Target, a ribbon-helix-helix protein of the CopG family from Nitrosomonas eutropha: MPNNKETIRLSLSISPELNERLEQLASSGHTTKTEILRKAIALYDVAAEAKTEKKKLGILDQNKQLLAEIVGI
Starting binder, an 80-residue helical minibinder: SIFDEAEEELDNFKELIRRMKNPRDRRMARRDARRLERQYRRARRRGDEEAADQTTNNLIILAALFLYLELEALLEEASQ

Predicted structure:
């Protein structure tokens, strides 16, 4: 008896141009589009939580100096 | 309402686009936003809750993907 029937399937249609961009990113990063999507969703969750808590998400160097702010959603 | 949720996600996606720095990614996102806005308006006109929910899911996933692309662009810039 398989137990994987508890997964939810979502359909997403993406443009050919976006798909090409994701394929290029996956190739250069030695990964897959599926893994990129997983990472993207994880990043989105962190960004959304930060916005709800009125916090910012950013990139810091080793000295904790802000190099860039990741735009909120 | 489910339609208000979809409208809010559309607005969030538009705000993300406004702040994107990579012009080609921004153009792609703008085209997706226009397509999904038409989809949302159709769903709201018809009272089609399933279509509105699908619009919300697509907006969230696309926002996540474009946010990831923006992060990659920022990391590349920071490494130079």
């Amino acid at each position: 008896m398989p137990n994987n029937k508890e997964t939810i399937r979502l359909s997403l249609s993406i443009s050919p141009e976006l798909n090409e961009r994701l394929e290029q990113l996956a190739s250069s990063g030695h990964t897959t589009k599926t893994e990129i999507l997983r990472k993207a969703i994880a990043l989105y969750d962190v960004a959304a939580e930060a916005k709800t808590e009125k916090k910012k998400l950013g990139i810091l160097d080793q000295n904790k100096q802000l190099l860039a702010e990741i735009v909120g959603i | 309402s489910i339609f208000d949720e979809a409208e809010e996600e559309l607005d969030n996606f538009k705000e993300l686009i406004r702040r994107m720095k990579n012009p080609r990614d921004r153009r792609m996102a703008r085209r997706d936003a226009r397509r999904l806005e038409r989809q949302y308006r159709r769903a709201r006109r018809r009272g089609d809750e399933e279509a509105a929910d699908q619009t919300t899911n697509n907006l969230i996933i696309l926002a996540a993907l474009f946010l990831y692309l923006e992060l990659e662009a920022l990391l590349e810039e920071a490494s130079q």

The site on the target was largely greasy. Its helices supplied Leu18, Leu22, Leu25, Ile36, Leu37, Ala40, Ile41, Leu43, Tyr44 and Ala47, its strands added Ile59, Leu67 and Ala68, and the loop from Ile70 to Ile73 closed one side. Charge was sparse, with Glu17 and Arg21 the most engaged. The binder met this surface mainly with its third helix, residues 58 to 75, while Asp25 and Arg31 on its second helix formed salt bridges with the target's Arg21 and Glu17. None of these proteins was made or assayed; every structure, and every effect on binding, was computed. The starting design served as the first baseline.

The first variant carried N57M, L65V and L69M, all on the binder's third helix. Asn57 had grazed the target's Leu10, Leu65 had lain against Leu22 and Leu37, and Leu69 had covered Arg21 and Leu25. The variant was predicted to bind much worse, and the baseline stood. Met57 contacted Leu10 more fully and Met69 reached Leu18 and Arg21, but Val65 only grazed its neighbors. The shorter valine probably filled the leucine-lined site less well, though the three mutations were not separated.

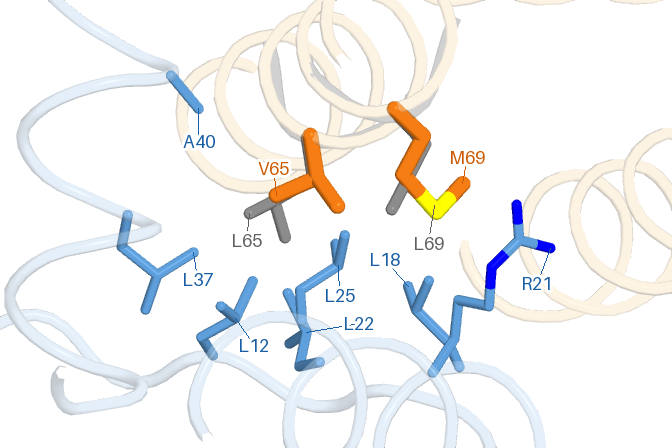
Close-up of L65V and L69M, with the old side chains in gray, the new ones in orange and the target's Leu12, Leu18, Arg21, Leu22, Leu25, Leu37 and Ala40 in blue. These views use one predicted model apiece and draw its polar contacts as dashes; some don't hold up in repeat predictions, and the text doesn't count them.

The second variant combined D25Y, N57D and E70F. Asp25 had held its salt bridge to the target's Arg21, Asn57 had grazed Leu10, and Glu70 had made no lasting contact. Predicted affinity fell sharply, so none of the three was kept. Tyr25 still hydrogen-bonded to Arg21, Asp57 touched Leu10, and Phe70 covered Ile70 and Val71 of the target. One likely cost was the lost charge pairing, since tyrosine is neutral where aspartate had opposed an arginine.

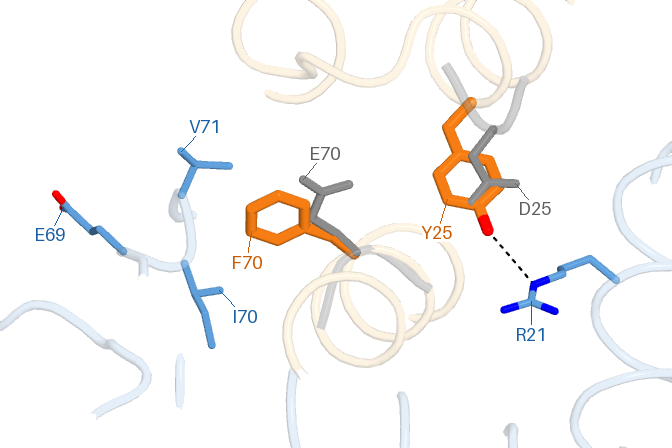
Close-up of D25Y and E70F, with the target's Arg21, Glu69, Ile70 and Val71.

Next came I61Y, E70D and L75V. In the baseline, Ile61 sat on the target's Leu12, Leu75 on Ile59, and Glu70 on nothing in particular. Computed binding went down, a plain loss, and the baseline was unchanged. Tyr61 kept Leu12 and added Leu10, Val75 kept Ile59, and Asp70 remained without a partner. These contacts do not explain the result.

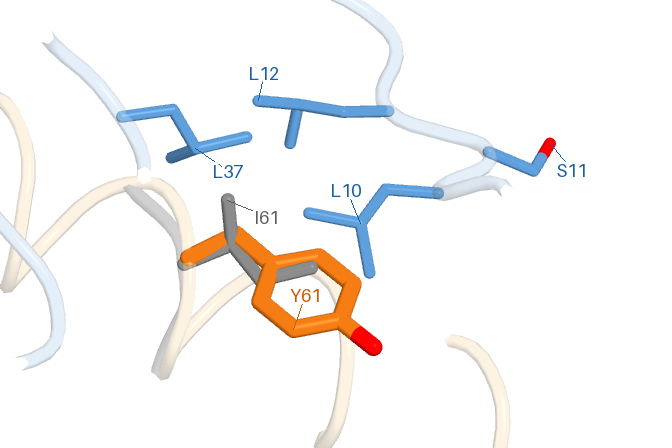
Close-up of I61Y, with the target's Leu10, Ser11, Leu12 and Leu37.

Another variant brought together N57A, N58D and L67F. Asn57 had only brushed the target's Leu10, Asn58 had rested on Leu12, and Leu67 had contacted Leu43 and Ile73. The set was predicted to be harmful, though less so than the first two, and was dropped. Phe67 reached Tyr44, Ala47, Ile70 and Ile73 but gave up Leu43; Ala57 touched nothing, and Asp58 stayed on Leu12. A negative charge against that leucine may have contributed.

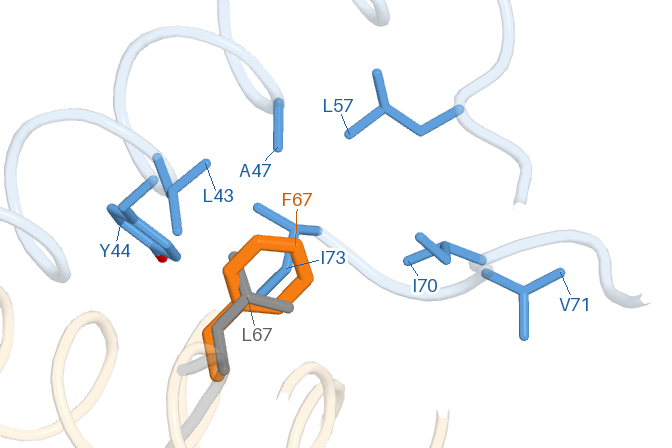
Close-up of L67F, with the target's Leu43, Tyr44, Ala47, Leu57, Ile70, Val71 and Ile73.

M28L and Y68N were then tried as a pair. Met28, on the binder's second helix, had spanned the target's Glu17, Leu18 and Arg21, while Tyr68 had covered Leu25, Ile36, Lys39 and Ala40. Predicted affinity was far lower, and the baseline remained. The model gave no reliable placement for this complex, so new contacts cannot be described. Asparagine is smaller and more polar than tyrosine, which probably suited this greasy patch poorly.

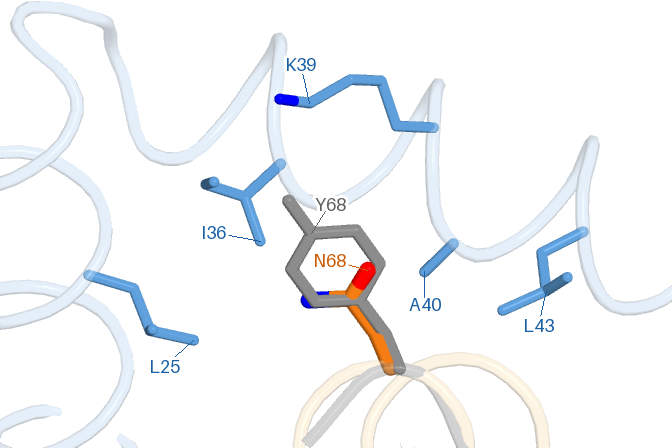
Close-up of Y68N, with the target's Leu25, Ile36, Lys39, Ala40 and Leu43.

The following variant held R19M, A64R and L74W. Arg19 had lain along the target's Val71, Ala64 had nestled against Ala40, Ile41 and Tyr44, and Leu74 had touched Ala68 and Ile70. The outcome was a large predicted loss, and all three were discarded. Met19 contacted Ile70 and Val71, Arg64 kept the same three neighbors, and Trp74 moved to Ile59 and Leu67. A long, charged arginine was likely a poor replacement for a small alanine in so hydrophobic a spot.

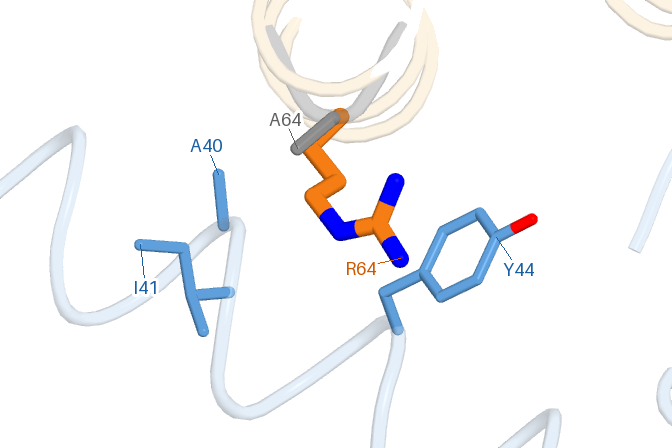
Close-up of A64R, with the target's Ala40, Ile41 and Tyr44.

F66Y and L69I made up the seventh variant. Phe66 had sat on the target's Leu18, and Leu69 on Arg21 and Leu25. Together they were predicted to be harmless, with binding about level; the baseline was kept as it was. Tyr66 still covered Leu18, and Ile69 held Arg21 but not Leu25. Tyrosine preserves the aromatic ring, which may be why the exchange was tolerated.

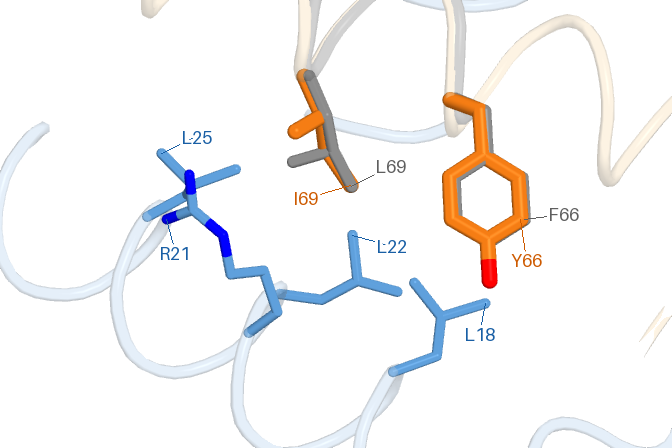
Close-up of F66Y and L69I, with the target's Leu18, Arg21, Leu22 and Leu25.

L67I, L69Q and L74G were introduced together. The three leucines had contacted, in turn, the target's Leu43 and Ile73, its Arg21 and Leu25, and its Ala68 and Ile70. Computed binding dropped steeply, and the baseline did not move. No dependable structure of the complex emerged. Glycine has no side chain and glutamine is polar, so the helix had probably lost much of its greasy surface.

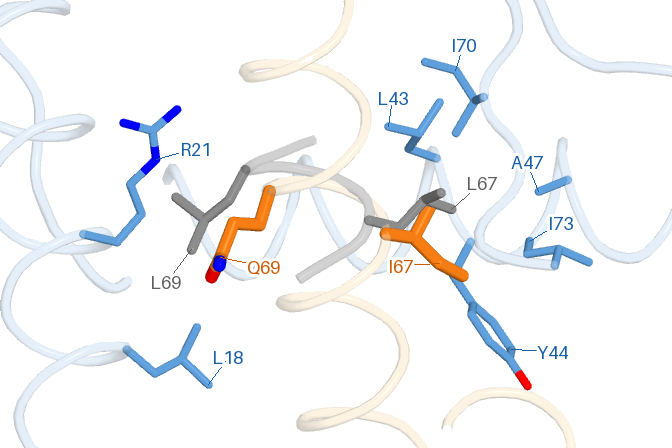
Close-up of L67I and L69Q, with the target's Leu18, Arg21, Leu43, Tyr44, Ala47, Ile70 and Ile73.

In the ninth variant the mutations were A63P, L65V and E72D. Ala63 had touched the target's Tyr44, Leu65 had met Leu22 and Leu37, and Glu72 had lain beside Leu25. This variant was predicted to bind much worse and was set aside. Pro63 still met Tyr44 and Asp72 still met Leu25, but Val65 now contacted only Leu18. Proline within a helix generally disrupts it, a plausible cause here.

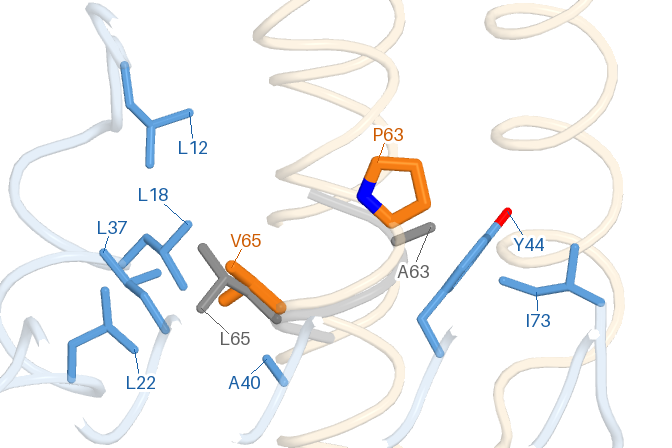
Close-up of A63P and L65V, with the target's Leu12, Leu18, Leu22, Leu37, Ala40, Tyr44 and Ile73.

I60V, A63H and L67Y formed the tenth variant. Ile60 and Ala63 had both rested on the target's Tyr44, and Leu67 on Leu43 and Ile73. Predicted affinity increased, a plain gain, and all three mutations were carried into a new baseline. Val60 only skimmed Tyr44. His63 kept that tyrosine and its side chain hydrogen-bonded to the backbone of Gly72, while Tyr67 spread over Leu43, Ala47, Ile70, Gly72 and Ile73, its side chain bonding to the backbone of Ile70. The added polar contacts, made without giving up greasy ones at 63 and 67, probably helped.

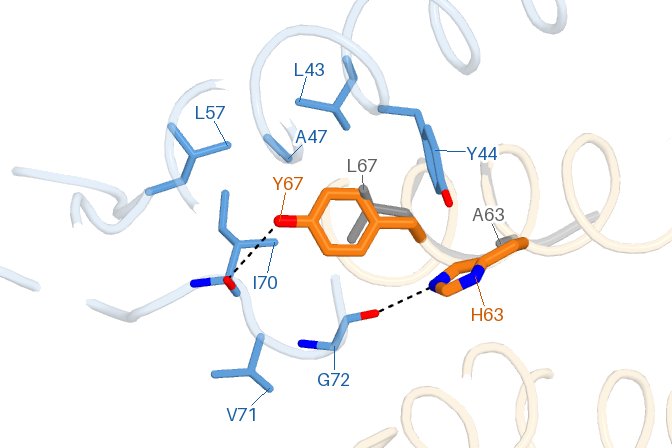
Close-up of A63H and L67Y, with the target's Leu43, Tyr44, Ala47, Leu57, Ile70, Val71 and Gly72.

Onto this baseline went N58Q and E70N. Asn58 had lain on the target's Leu12, and Glu70 had made no steady contact. The pair was predicted to be helpful, again by a plain margin, and both mutations were retained. Yet Gln58 lost its hold on Leu12, and Asn70 merely grazed Val71. The contacts at these positions do not account for the gain.

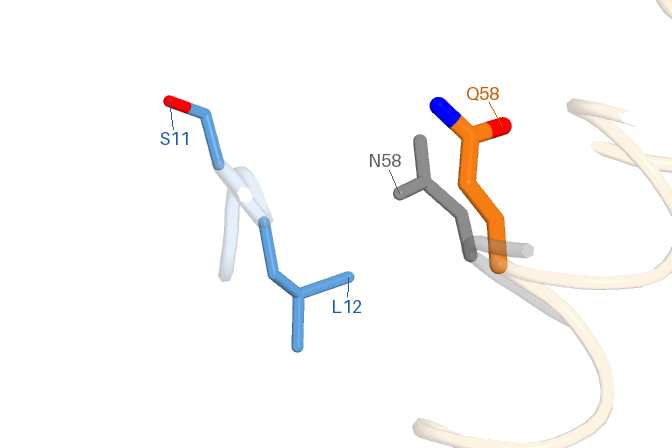
Close-up of N58Q, with the target's Ser11 and Leu12.

L65E was then paired with L71V. Leu65 had been in contact with the target's Leu37, and Leu71 with Leu43 and Ile70. Predicted affinity was much lower, leaving the baseline in place. The complex could not be modelled with confidence. A negative charge among the target's leucines was probably unfavorable, although the shorter Val71 may also have mattered.

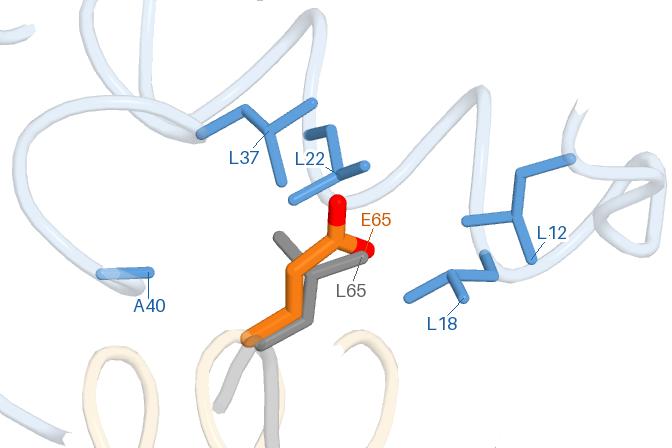
Close-up of L65E, laid onto the earlier design's pose, with the target's Leu12, Leu18, Leu22, Leu37 and Ala40.

F66L and L75Y came as another pair. Phe66 had covered the target's Leu18, and Leu75 its Ile59. The variant was predicted to be strongly harmful, and neither mutation was kept. Tyr75 stayed on Ile59, but Leu66 hardly reached Leu18. Loss of the aromatic ring at 66 is a possible reason, since tyrosine there had kept the contact.

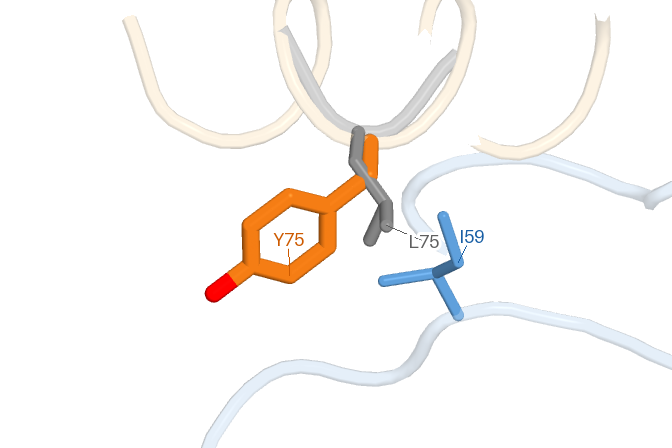
Close-up of L75Y, with the target's Ile59.

The next two mutations were E9A, on the binder's first helix, and M28I, on its second. Glu9 had hydrogen-bonded to the target's Tyr44, and Met28 had spanned Glu17, Leu18 and Arg21. Computed binding was essentially unchanged, and the baseline kept its glutamate and methionine. Ala9 touched nothing, while Ile28 held Glu17 and Leu18 but not Arg21. The hydrogen bond from position 9 therefore seemed to contribute little.

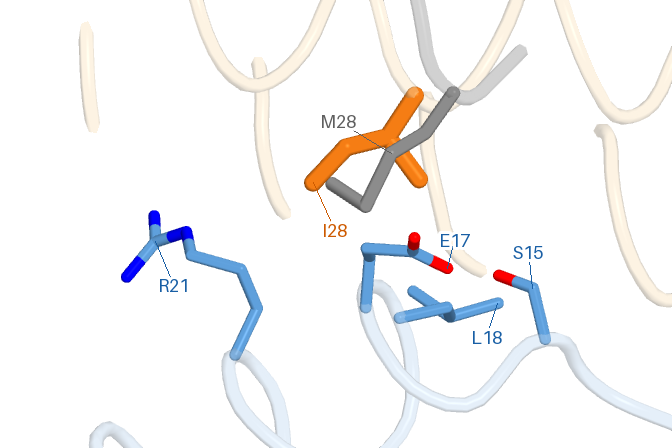
Close-up of M28I, with the target's Ser15, Glu17, Leu18 and Arg21.

R35K, Y67R and L71I followed. Arg35 had grazed the target's Ser13, Tyr67 had made its broad contact around Leu43, Ala47 and the loop from Ile70 to Ile73, and Leu71 had met Leu43 and Ile70. The variant was predicted to bind far worse and was rejected. Ile71 kept both partners and Lys35 had none, but Arg67 was left with Tyr44 alone. Replacing an aromatic side chain with a charged one in this greasy pocket probably cost much of the binding.

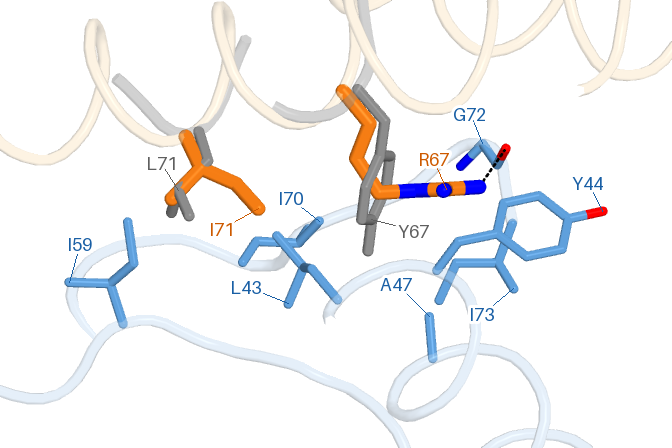
Close-up of Y67R and L71I, with the target's Leu43, Tyr44, Ala47, Ile59, Ile70, Gly72 and Ile73.

In a further variant, M28E accompanied L71I. Met28 had lain across the target's Glu17, Leu18 and Arg21, and Leu71 on Leu43 and Ile70. There was a large predicted loss, so the baseline stayed. Ile71 again kept its partners. Glu28 hydrogen-bonded to Ser15 but stood close to Glu17, where two negative charges would be expected to repel.

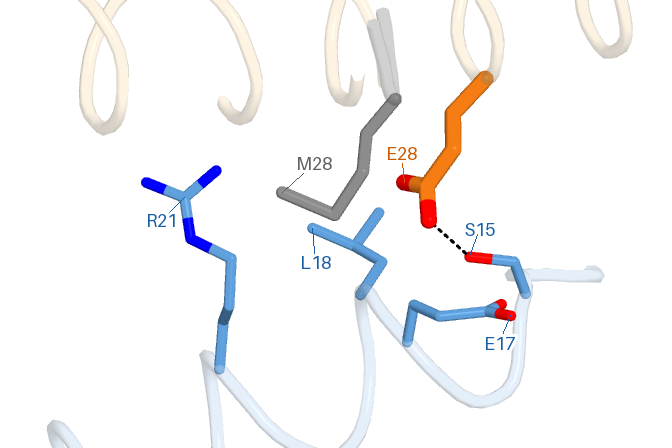
Close-up of M28E, with the target's Ser15, Glu17, Leu18 and Arg21.

R19M, H63F and A64L were examined as a set. Arg19 had rested on the target's Val71; His63 had touched Tyr44 and Ile73 and bonded to the backbone of Gly72; Ala64 had fitted against Ala40, Ile41 and Tyr44. Predicted affinity decreased greatly, and nothing was carried forward. The model did not settle on a trustworthy complex. Phenylalanine cannot make histidine's side-chain hydrogen bond, and leucine is bulkier than alanine; either could have contributed.

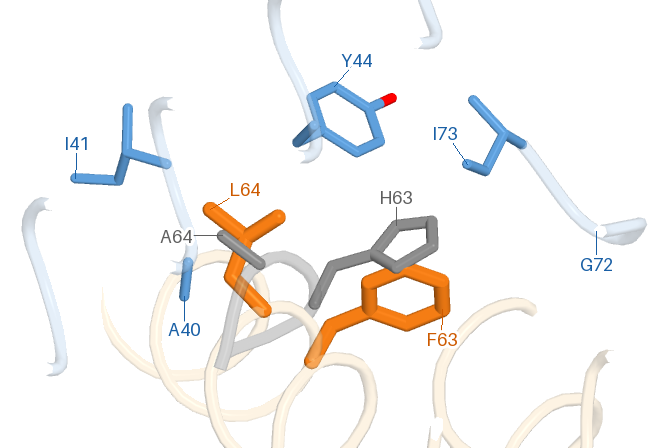
Close-up of H63F and A64L, with the target's Ala40, Ile41, Tyr44, Gly72 and Ile73.

The eighteenth variant contained N12L, V60L and F66I. Asn12 had grazed the target's Lys51 and Gly72, Val60 had sat on Tyr44, and Phe66 on Leu18. It was predicted to be much the poorer binder, and the baseline was retained. Leu12 and Leu60 made no lasting contact, while Ile66 still met Leu18. These modest changes do not clearly explain so large a loss.

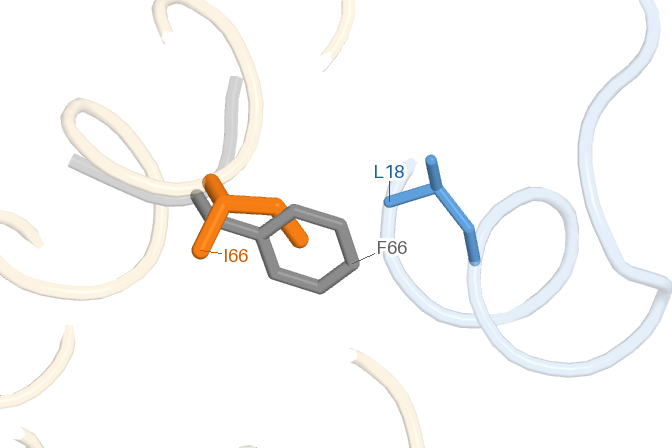
Close-up of F66I, with the target's Leu18.

E9R, K21R and E72L were then combined. Glu9 had hydrogen-bonded to the target's Tyr44, Lys21, in a binder loop, had touched nothing, and Glu72 had lain against Leu25. Computed binding went up, a plain improvement, and all three entered the baseline. Arg9 also hydrogen-bonded to Tyr44, Arg21 remained free of the target, and Leu72 stayed on Leu25. Matching a greasy side chain to that leucine, in place of a charged one, is the likeliest benefit.

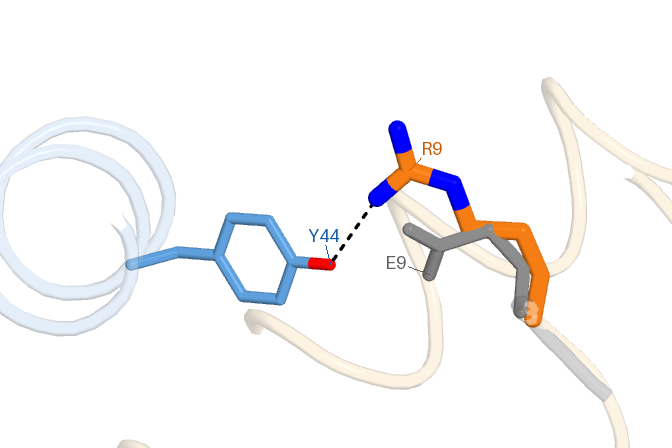
Close-up of E9R, with the target's Tyr44.

This last baseline was the best design overall, with predicted affinity far higher than that of the starting binder. It differed by E9R, K21R, N58Q, I60V, A63H, L67Y, E70N and E72L.

Final binder: SIFDEAEERLDNFKELIRRMRNPRDRRMARRDARRLERQYRRARRRGDEEAADQTTNQLVILHALFYYLNLLALLEEASQ

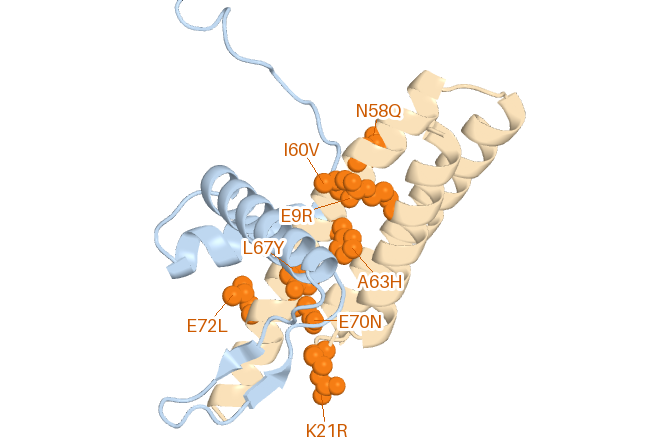
The whole final complex, with the target in pale blue, the binder in pale orange and the side chains that differ from the start as orange spheres.

The predictions favor a binder whose third helix presents a nearly continuous greasy face to this target. Leucine was kept at 65 and 71: valine or glutamate at the first, and valine or isoleucine at the second, appeared only in variants with large predicted losses, though always in company. Position 66 favored an aromatic ring over Leu18, with tyrosine tolerated. At 67, tyrosine was preferred, combining broad contact with a hydrogen bond to the target's loop; phenylalanine, isoleucine and arginine all came in weaker variants. Histidine at 63 suited the same loop, and alanine at 64 suited a place where arginine and leucine coincided with large losses. Leucine at 72 faced the target's Leu25.

Charge appeared useful mainly where it met its opposite, as with binder Asp25 and target Arg21, or binder Arg31, never varied, and target Glu17. At 28, methionine or isoleucine was favored over glutamate, which sat too near Glu17. Position 9 looked permissive. The predictions advise against proline within the third helix and against charge facing the target's leucines. Since nearly every mutation was tested in company, these preferences are best read as likely rather than settled.